A tryptophan on one of the target's helices stood out at this site, lying among leucines and a methionine in a broad nonpolar patch. The target was a (2Fe-2S)-binding protein from Nocardiaceae, and its partner was a 94-residue minibinder. Every structure and binding outcome here came from computation, with nothing measured by experiment.

Target sequence: MTTAPTAVGGVYLTQPDTLSSLIHELGAQWRLPDPRVAGTLWWYMACDVLLGGPVRAIARAEAIPDPSLDRAVVTLRPDAGVAAVRYLGTCASPEHAQQALHETLEQVIEPLAAVSGAAPAALRAVVTDAIGNLALTAARDQDGAVAVARALIEGIGDLPRSRFVDVTGRRFVHRVSCCMVDRMSGADMCISCPRRDGAERAELLARMAAE

Starting binder: MTKAEILKKMIRILEKMEKELRKKKIDIDKLIEYKRAFKELVEEAGMKELEPFKTFMDNFLLYLYSMGPLVVLISLVYNRGELKEIYKEVKKEE

A model of the two together, with the target as the first chain:
Amino acid sequence: MTTAPTAVGGVYLTQPDTLSSLIHELGAQWRLPDPRVAGTLWWYMACDVLLGGPVRAIARAEAIPDPSLDRAVVTLRPDAGVAAVRYLGTCASPEHAQQALHETLEQVIEPLAAVSGAAPAALRAVVTDAIGNLALTAARDQDGAVAVARALIEGIGDLPRSRFVDVTGRRFVHRVSCCMVDRMSGADMCISCPRRDGAERAELLARMAAE
Amino acid sequence: MTKAEILKKMIRILEKMEKELRKKKIDIDKLIEYKRAFKELVEEAGMKELEPFKTFMDNFLLYLYSMGPLVVLISLVYNRGELKEIYKEVKKEE
């Protein structure tokens, strides 16, 4: 029986037993027995959802949803991923948003690292890449989006610096995170991994710029 | 085509994209063709319920680049499930 998306309080994502169950369910569905891989993939998807609203609002100079998990409602997918988040409050200032994001990210990363075995630094690199990508897709002004992403990443703290490249006048994040897909048996699915040949990454970026 | 027929074609395109993403060596040109075909069907259907799927496809290459093919594959499987539910509702009304 497939359960429809389930709404839960955001603090649900801070609990080690909950996170362990979610990453194991994801891993079982996708035959990912290594919890480091399942946890990292879960975090890629969850991070994009949790950061989407706040980063977009900051990049657009709009009212910033308060990302505090005790004032959030999260919708879980039947496959244990995070489908959506609804933030119930608004930040008083960009500085409030930076502190709230720091706390939210720490509250999830710390227990996720513990139950998955993924390094906290690896999980933080995912955040850095997500912020950069979200800012660039949210704003019309690329230089402004890059400046916002860098300031936000620095203001949140404990995140690696973002890197950017320019391809035919379009700005893209130079990815610093690793998807860990190369840990899957017989599959090489991490095309843009930082450890790959730079020519392969440049080709994908050129295709993206042509779009 | 009816909206139900368009949705069924969209579901089939997602299945082809999923199959391609499972390959040892992914053909990016095929994925680009599939995402374009999908987006054309979204426009043809003219249904606002399909906007999240259009948005996903608009960012498809970015997601593939930034999150990797396995994350994208997982997301496609979820999207296909959601699209099938929309198809069931449309089919009841038609």
């Amino acid at each position: 029986m497939t359960t429809a998306p389930t709404a839960v309080g955001g603090v649900y994502l801070t609990q080690p037993d909950t996170l362990s169950s979610l990453i194991h369910e994801l891993g079982a569905q996708w035959r990912l027995p290594d919890p480091r891989v399942a946890g990292t993939l879960w975090w890629y998807m969850a991070c994009d959802v949790l950061l989407g609203g706040p980063v977009r609002a900051i990049a657009r100079a709009e009212a910033i949803p308060d990302p505090s998990l005790d004032r959030a409602v999260v919708t879980l997918r039947p496959d244990a991923g995070v489908a959506a988040v609804r933030y119930l409050g608004t930040c008083a200032s960009p500085e409030h948003a930076q502190q709230a994001l720091h706390e939210t990210l720490e509250q999830v990363i710390e227990p996720l690292a513990a139950v998955s075995g993924a390094a906290p630094a690896a999980l933080r690199a995912v955040v850095t890449d997500a912020i950069g990508n979200l800012a660039l897709t949210a704003a019309r002004d690329q230089d402004g989006a890059v400046a916002v992403a860098r300031a936000l990443i620095e203001g949140i703290g404990d995140l690696p610096r973002s890197r950017f490249v320019d391809v035919t006048g379009r700005r893209f994040v130079h990815r610093v995170s690793c998807c860990m897909v190369d840990r899957m048996s017989g599959a090489d699915m991490c095309i843009s991994c930082p450890r790959r040949d730079g020519a392969e990454r440049a080709e994908l970026l050129a295709r993206m710029a042509a779009e | 085509m009816t909206k139900a027929e368009i949705l069924k074609k969209m579901i089939r395109i997602l299945e082809k994209m999923e199959k391609e993403l499972r390959k040892k060596k992914i053909d990016i040109d095929k994925l680009i063709e599939y995402k374009r075909a999908f987006k054309e069907l979204v426009e043809e259907a003219g249904m606002k319920e399909l906007e999240p799927f259009k948005t996903f496809m608009d960012n498809f290459l970015l997601y593939l680049y930034s999150m990797g093919p396995l994350v994208v594959l997982i997301s496609l499987v979820y999207n296909r499930g959601e699209l099938k539910e929309i198809y069931k509702e449309v089919k009841k009304e038609e």

In the starting model, binder helix 4 lay across target Trp30, Leu41 and Met45. Helix 3 reached target Asn133, Val173, Ser192 and Met208, and helix 2 formed salt bridges with target Arg207 and Glu211.

Round 1 tried L61S in helix 3, where binder Leu61 had rested against target Met208 and Glu211. In the L61S variant, the predicted interaction with the target was weakened. The serine hydrogen-bonded to Glu211 but gave up Met208, as did binder Tyr65, and binder Arg36 lost its salt bridge. A small polar group probably could not replace leucine's nonpolar cover. The starting design remained the running best.

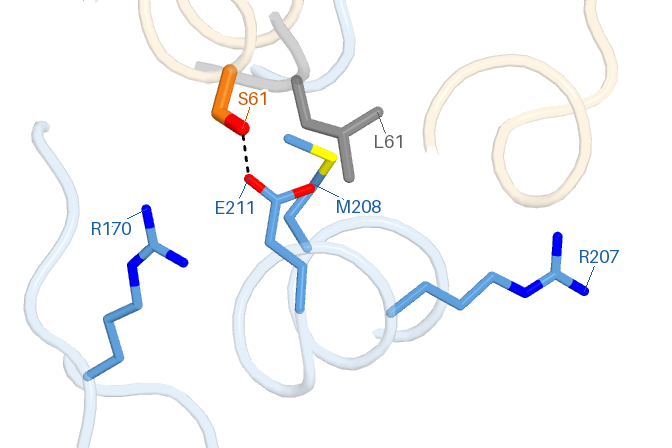
L61S near target Met208 and Glu211, with the old side chain gray, the new one orange and target residues blue. Here and below, any dashes link polar atoms that lie close in one sampled model; a bond that most other predictions lack is treated as absent in the text.

Round 2 paired L62I with L70M. Binder Leu62 had touched target Asn133 and Met208, and binder Leu70 had touched Leu32, Leu41 and Met184. With these replacements, the binder was predicted to bind the target more readily, and both were carried forward. Ile62 kept only Asn133, while Met70 kept the leucine's partners and added target Trp30. Binder Ser66 also gained a hydrogen bond to Asn133. Methionine's flexible reach toward the indole ring may have helped, but neither replacement was tested alone.

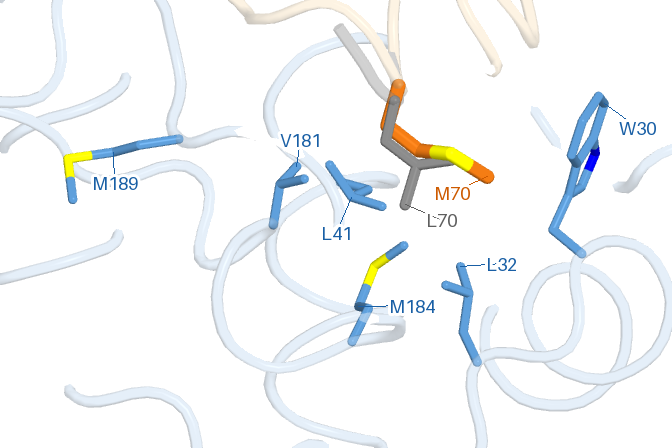
L70M among target Trp30, Leu32, Leu41 and Met184.

Round 3 combined M70F and Y78R in helix 4. Binder Met70 had sat in the Trp30 patch, and binder Tyr78 had lain against target Arg77 and Pro78. Introducing the pair gave a decline in modelled binding. Phe70 kept Trp30 and Leu41 but traded Leu32 and Met184 for target Val181. Arg78 formed a salt bridge with target Asp79, yet came close to the positive Arg77. Either the rigid ring or charge repulsion could have been responsible.

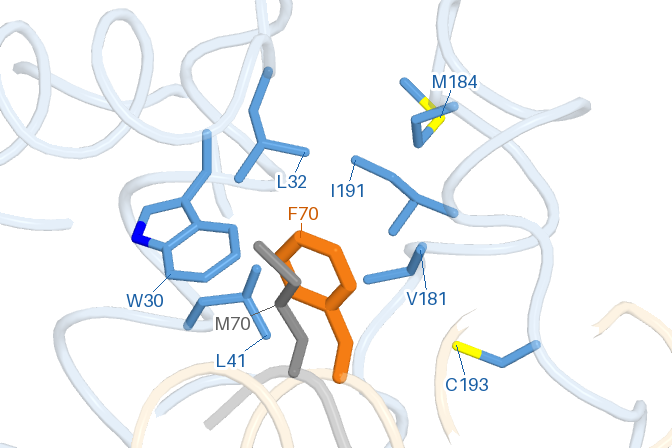
M70F beside target Trp30, Leu32, Leu41 and Val181.

Round 4 brought I28F and Y65F. Binder Ile28 had touched target Ile191 and Arg207. Binder Tyr65 had nestled against target Ser192, Leu205 and Met208 and hydrogen-bonded to the backbone of Val173. On evaluation, the result was a looser predicted binder than the running best. Phe28 exchanged Arg207 for target Leu204, and Phe65 stayed well surrounded but had no hydroxyl for Val173. That missing bond was a plausible cost, though inseparable from I28F.

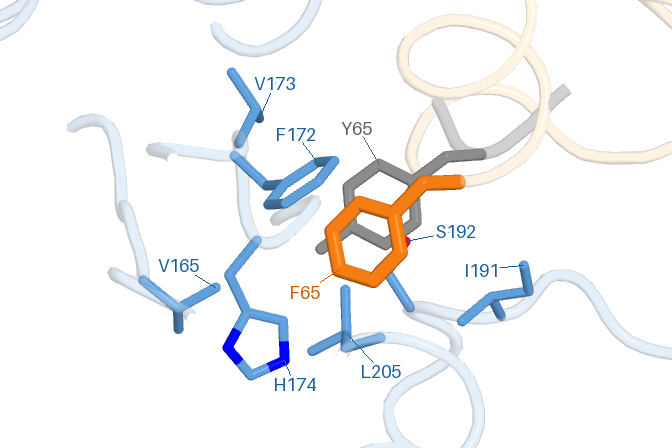
Y65F with target Phe172, Val173, Ser192 and Leu205.

Round 5 tested S66E with Y78N. Binder Ser66 had hydrogen-bonded to target Asn133 and, through its backbone, to Arg175, while binder Tyr78 had covered Arg77 and Pro78. The computed affinity conferred by the pair trailed that of the running best by a wide margin. Glu66 kept the backbone bond but lost the one to Asn133, and Asn78 reached only Arg77. A poorly accommodated charge, the loss of aromatic surface, or both may have explained it.

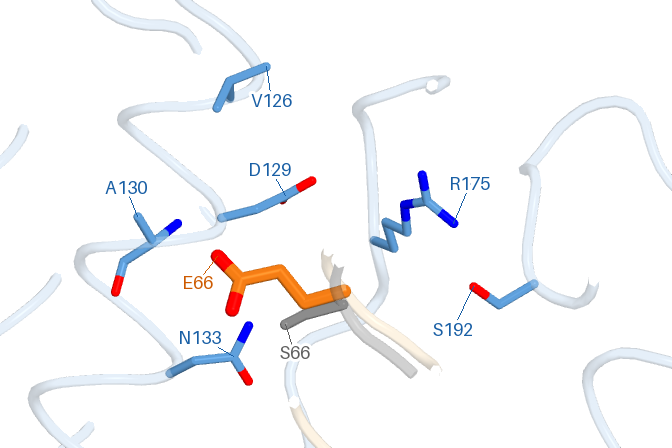
S66E near target Asp129, Asn133 and Arg175.

Round 6 made the replacement I74M, where binder Ile74 had contacted target Leu26, Trp30 and Met45. In the I74M variant, the modelled interaction was strengthened, and this became the running best. Met74 held those partners and added target Leu41, while binder Tyr78 picked up target Ala83. The longer, unbranched side chain probably filled the nonpolar patch more completely, outweighing the loss of binder Ser66's bond to Asn133.

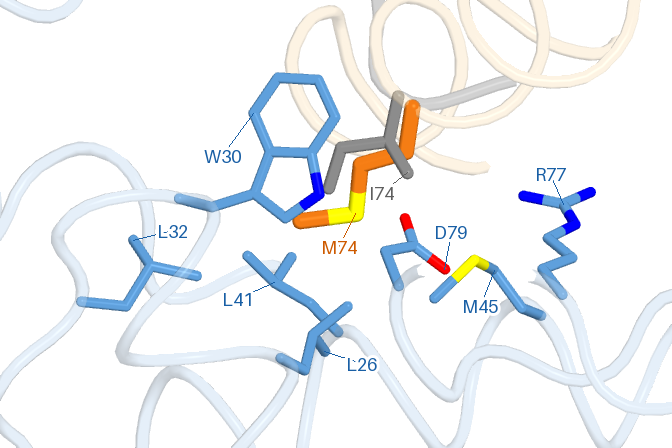
I74M among target Leu26, Trp30, Leu41 and Met45.

Round 7 joined Y65F to V71S. Binder Tyr65 had bonded to the target's Val173 backbone, and binder Val71 had leaned on target Leu41 and Tyr44. So altered, the binder was expected to bind less readily. Phe65 again kept nonpolar contacts without the Val173 bond, and Ser71 only grazed its neighbours. This second decline with Y65F suggested that the hydroxyl mattered, although the lost valine packing could also have contributed.

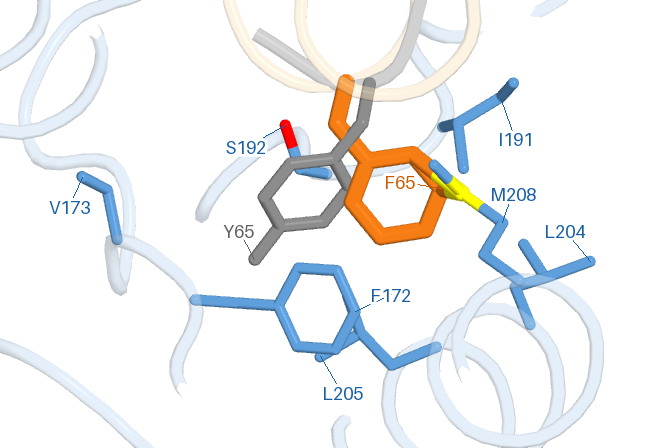
Y65F beside target Val173, Ile191, Ser192 and Met208.

Round 8 examined I62R, where binder Ile62 had touched target Asn133 and Phe172. Introducing the arginine brought a decline in predicted binding. Arg62 left both partners for target Leu136 and approached target Arg170, and binder Ser66 lost its backbone bond to Arg175. Placing one positive charge beside another was the likely problem.

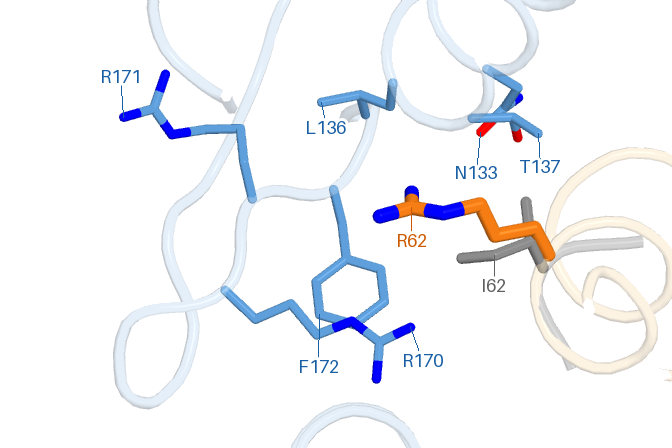
I62R near target Asn133, Leu136, Arg170 and Phe172.

Round 9 paired L61I with S66R. Binder Leu61 had contacted target Met208 and Glu211, and the binder's Ser66 backbone had bonded to target Arg175. Evaluated together, they gave a far looser predicted binder than the running best. Ile61 kept the same partners. Arg66 gained a salt bridge to target Asp48 but lost the Arg175 bond, and binder Ile62 came away from Asn133 and Phe172. The contacts did not readily explain so large a drop; burying a charge or placing a beta-branched residue in the helix might have contributed.

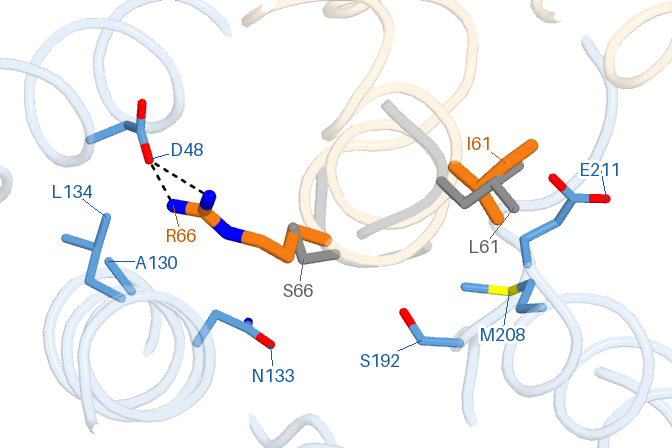
S66R and L61I with target Asp48, Asn133, Met208 and Glu211.

Round 10 tried S66W alone, replacing the serine whose backbone had bonded to target Arg175. The predicted affinity conferred by S66W roughly equalled that of the running best, which stayed in place. Trp66 spread over target Tyr44, Asp48, Asp129, Ala130 and Asn133 without the Arg175 bond. There was evidently room for bulk, and the added packing may just have offset what was lost.

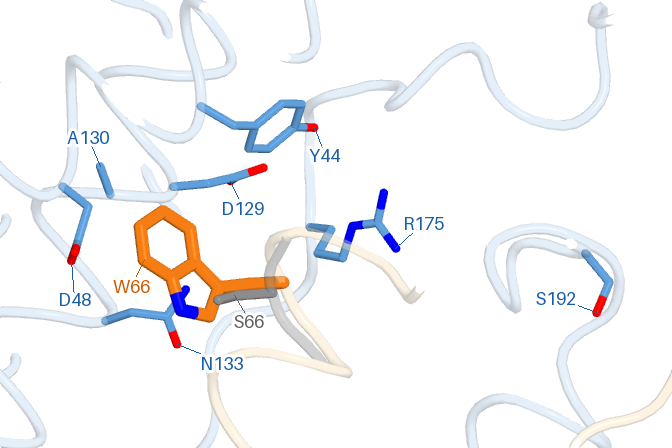
S66W among target Tyr44, Asp48, Asp129 and Asn133.

Round 11 combined L61F and M74R. Binder Leu61 had lain on target Met208 and Glu211, and binder Met74 among Leu26, Trp30, Leu41 and Met45. In this variant, the computed interaction was greatly weakened. The model could not place the binder reliably, so no new contacts could be read. A charge in the nonpolar patch was a reasonable suspect, but the larger ring at position 61 could not be excluded.

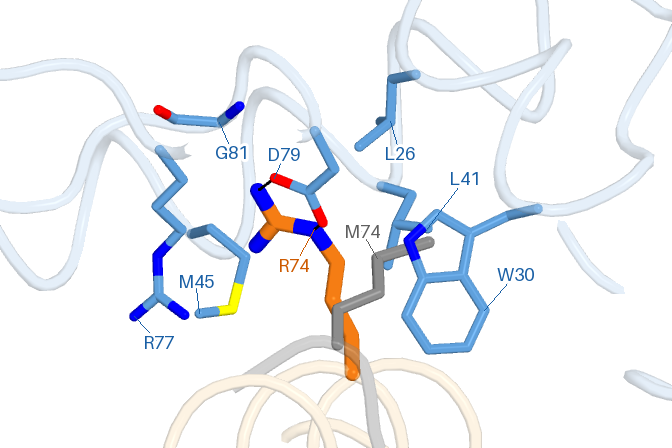
M74R with target Leu26, Trp30, Leu41 and Met45.

Round 12 brought K25I and Y78K. Binder Lys25, in a loop, had merely brushed target Asp188, whereas binder Tyr78 had contacted Pro5, Arg77, Pro78 and Ala83. Carrying both replacements, the binder was predicted to bind much less readily. Ile25 found no lasting partner, and Lys78 kept Arg77 and Ala83 but lost both prolines. Aromatic rings pack well against proline, which made Y78K the likelier cause, though it was not isolated.

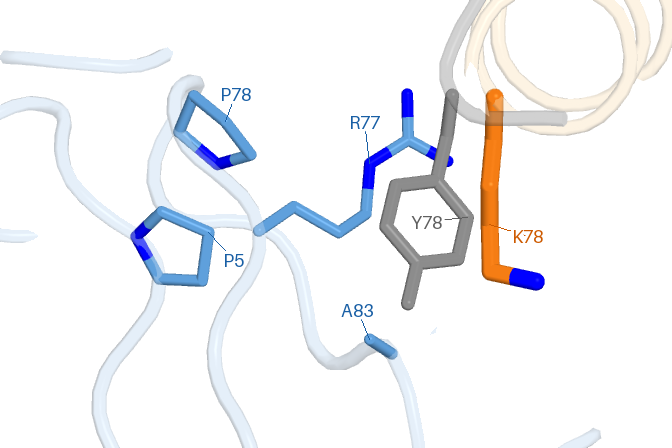
Y78K beside target Pro5, Arg77, Pro78 and Ala83.

Round 13 tested S66L, again at the binder serine that had bonded to target Arg175. Introducing leucine produced essentially no shift in modelled binding, and the serine was retained. Leu66 preserved the backbone bond and touched target Asn133 and Val173, while binder Ile62 lost Asn133 and Phe172. One set of contacts seemed to have been traded for another.

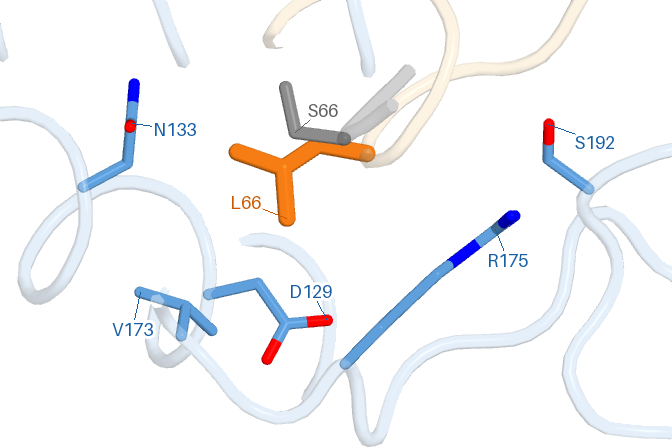
S66L near target Asn133, Val173 and Arg175.

Round 14 joined I32H to L73V. Binder Ile32 had touched target Glu211, and binder Leu73 had touched Trp30. When evaluated, this was a much looser predicted binder than the running best. His32 hydrogen-bonded to the backbones of target Arg207 and Ala210, and Val73 still met Trp30, but binder Leu61 lost Glu211 and Ile62 lost Phe172. Disturbed packing near Glu211, or valine's shorter reach and lower helix propensity, may have been the cost.

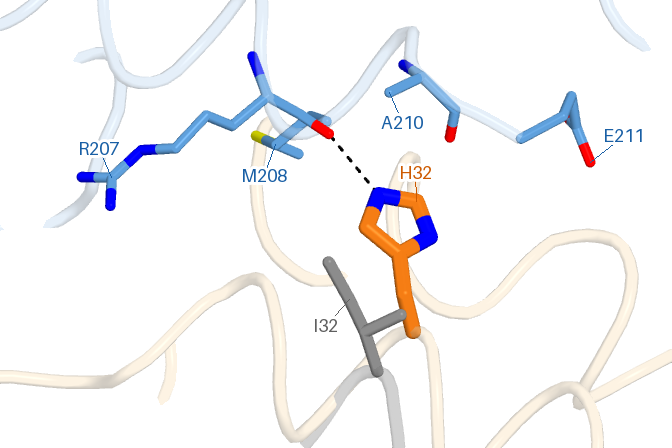
I32H with target Arg207, Met208, Ala210 and Glu211.

Round 15 paired K35Y with S75I. Binder Lys35 had formed a salt bridge with target Glu211, and binder Ser75 a hydrogen bond with Arg77. The computed affinity conferred by the pair about matched that of the running best, and neither was kept. Tyr35 hydrogen-bonded to Glu211, Ile75 scarcely reached Arg77, and binder Asn59 gained contact with target Thr137. The original polar contacts appeared replaceable, unless opposing effects had cancelled.

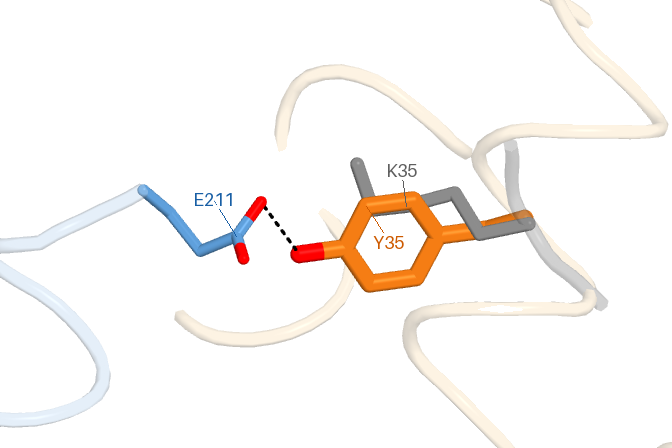
K35Y beside target Glu211.

The best design overall came from round 6 and carried L62I, L70M and I74M. It was predicted to bind far better than the start, with a confidently modelled interface.

Final binder: MTKAEILKKMIRILEKMEKELRKKKIDIDKLIEYKRAFKELVEEAGMKELEPFKTFMDNFLIYLYSMGPMVVLMSLVYNRGELKEIYKEVKKEE

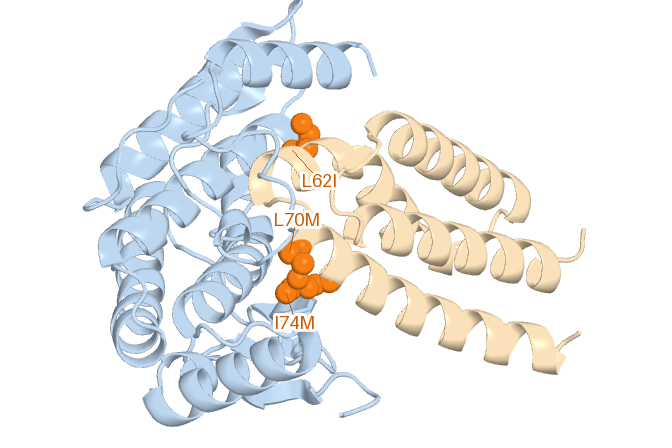
The whole final complex, with the target pale blue, the binder pale orange and the side chains from L62I, L70M and I74M as orange spheres.

Taken together, the predictions favored flexible nonpolar side chains against target Trp30 and Leu41. Methionine at binder position 74 had the clearest support, and Met70 was favored jointly with Ile62, while Val71, Leu73 and Val77 completed the face of helix 4. Elsewhere on the binder, the models preferred leucine at 61 against target Met208 and isoleucine over arginine at 62. On evidence from paired replacements only, they also favored tyrosine at 65, bonding to the target's Val173 backbone, and tyrosine at 78, covering target Pro5 and Pro78.

Binder position 66 accepted serine, leucine or tryptophan about equally, and 35 and 75 tolerated a joint change. The predictions disfavored serine at 61 and positive charge near target Arg170, along with the paired designs that put a charge at 66, 74 or 78 or a smaller side chain at 71 or 73. New salt bridges and hydrogen bonds did not rescue designs that had given up established packing.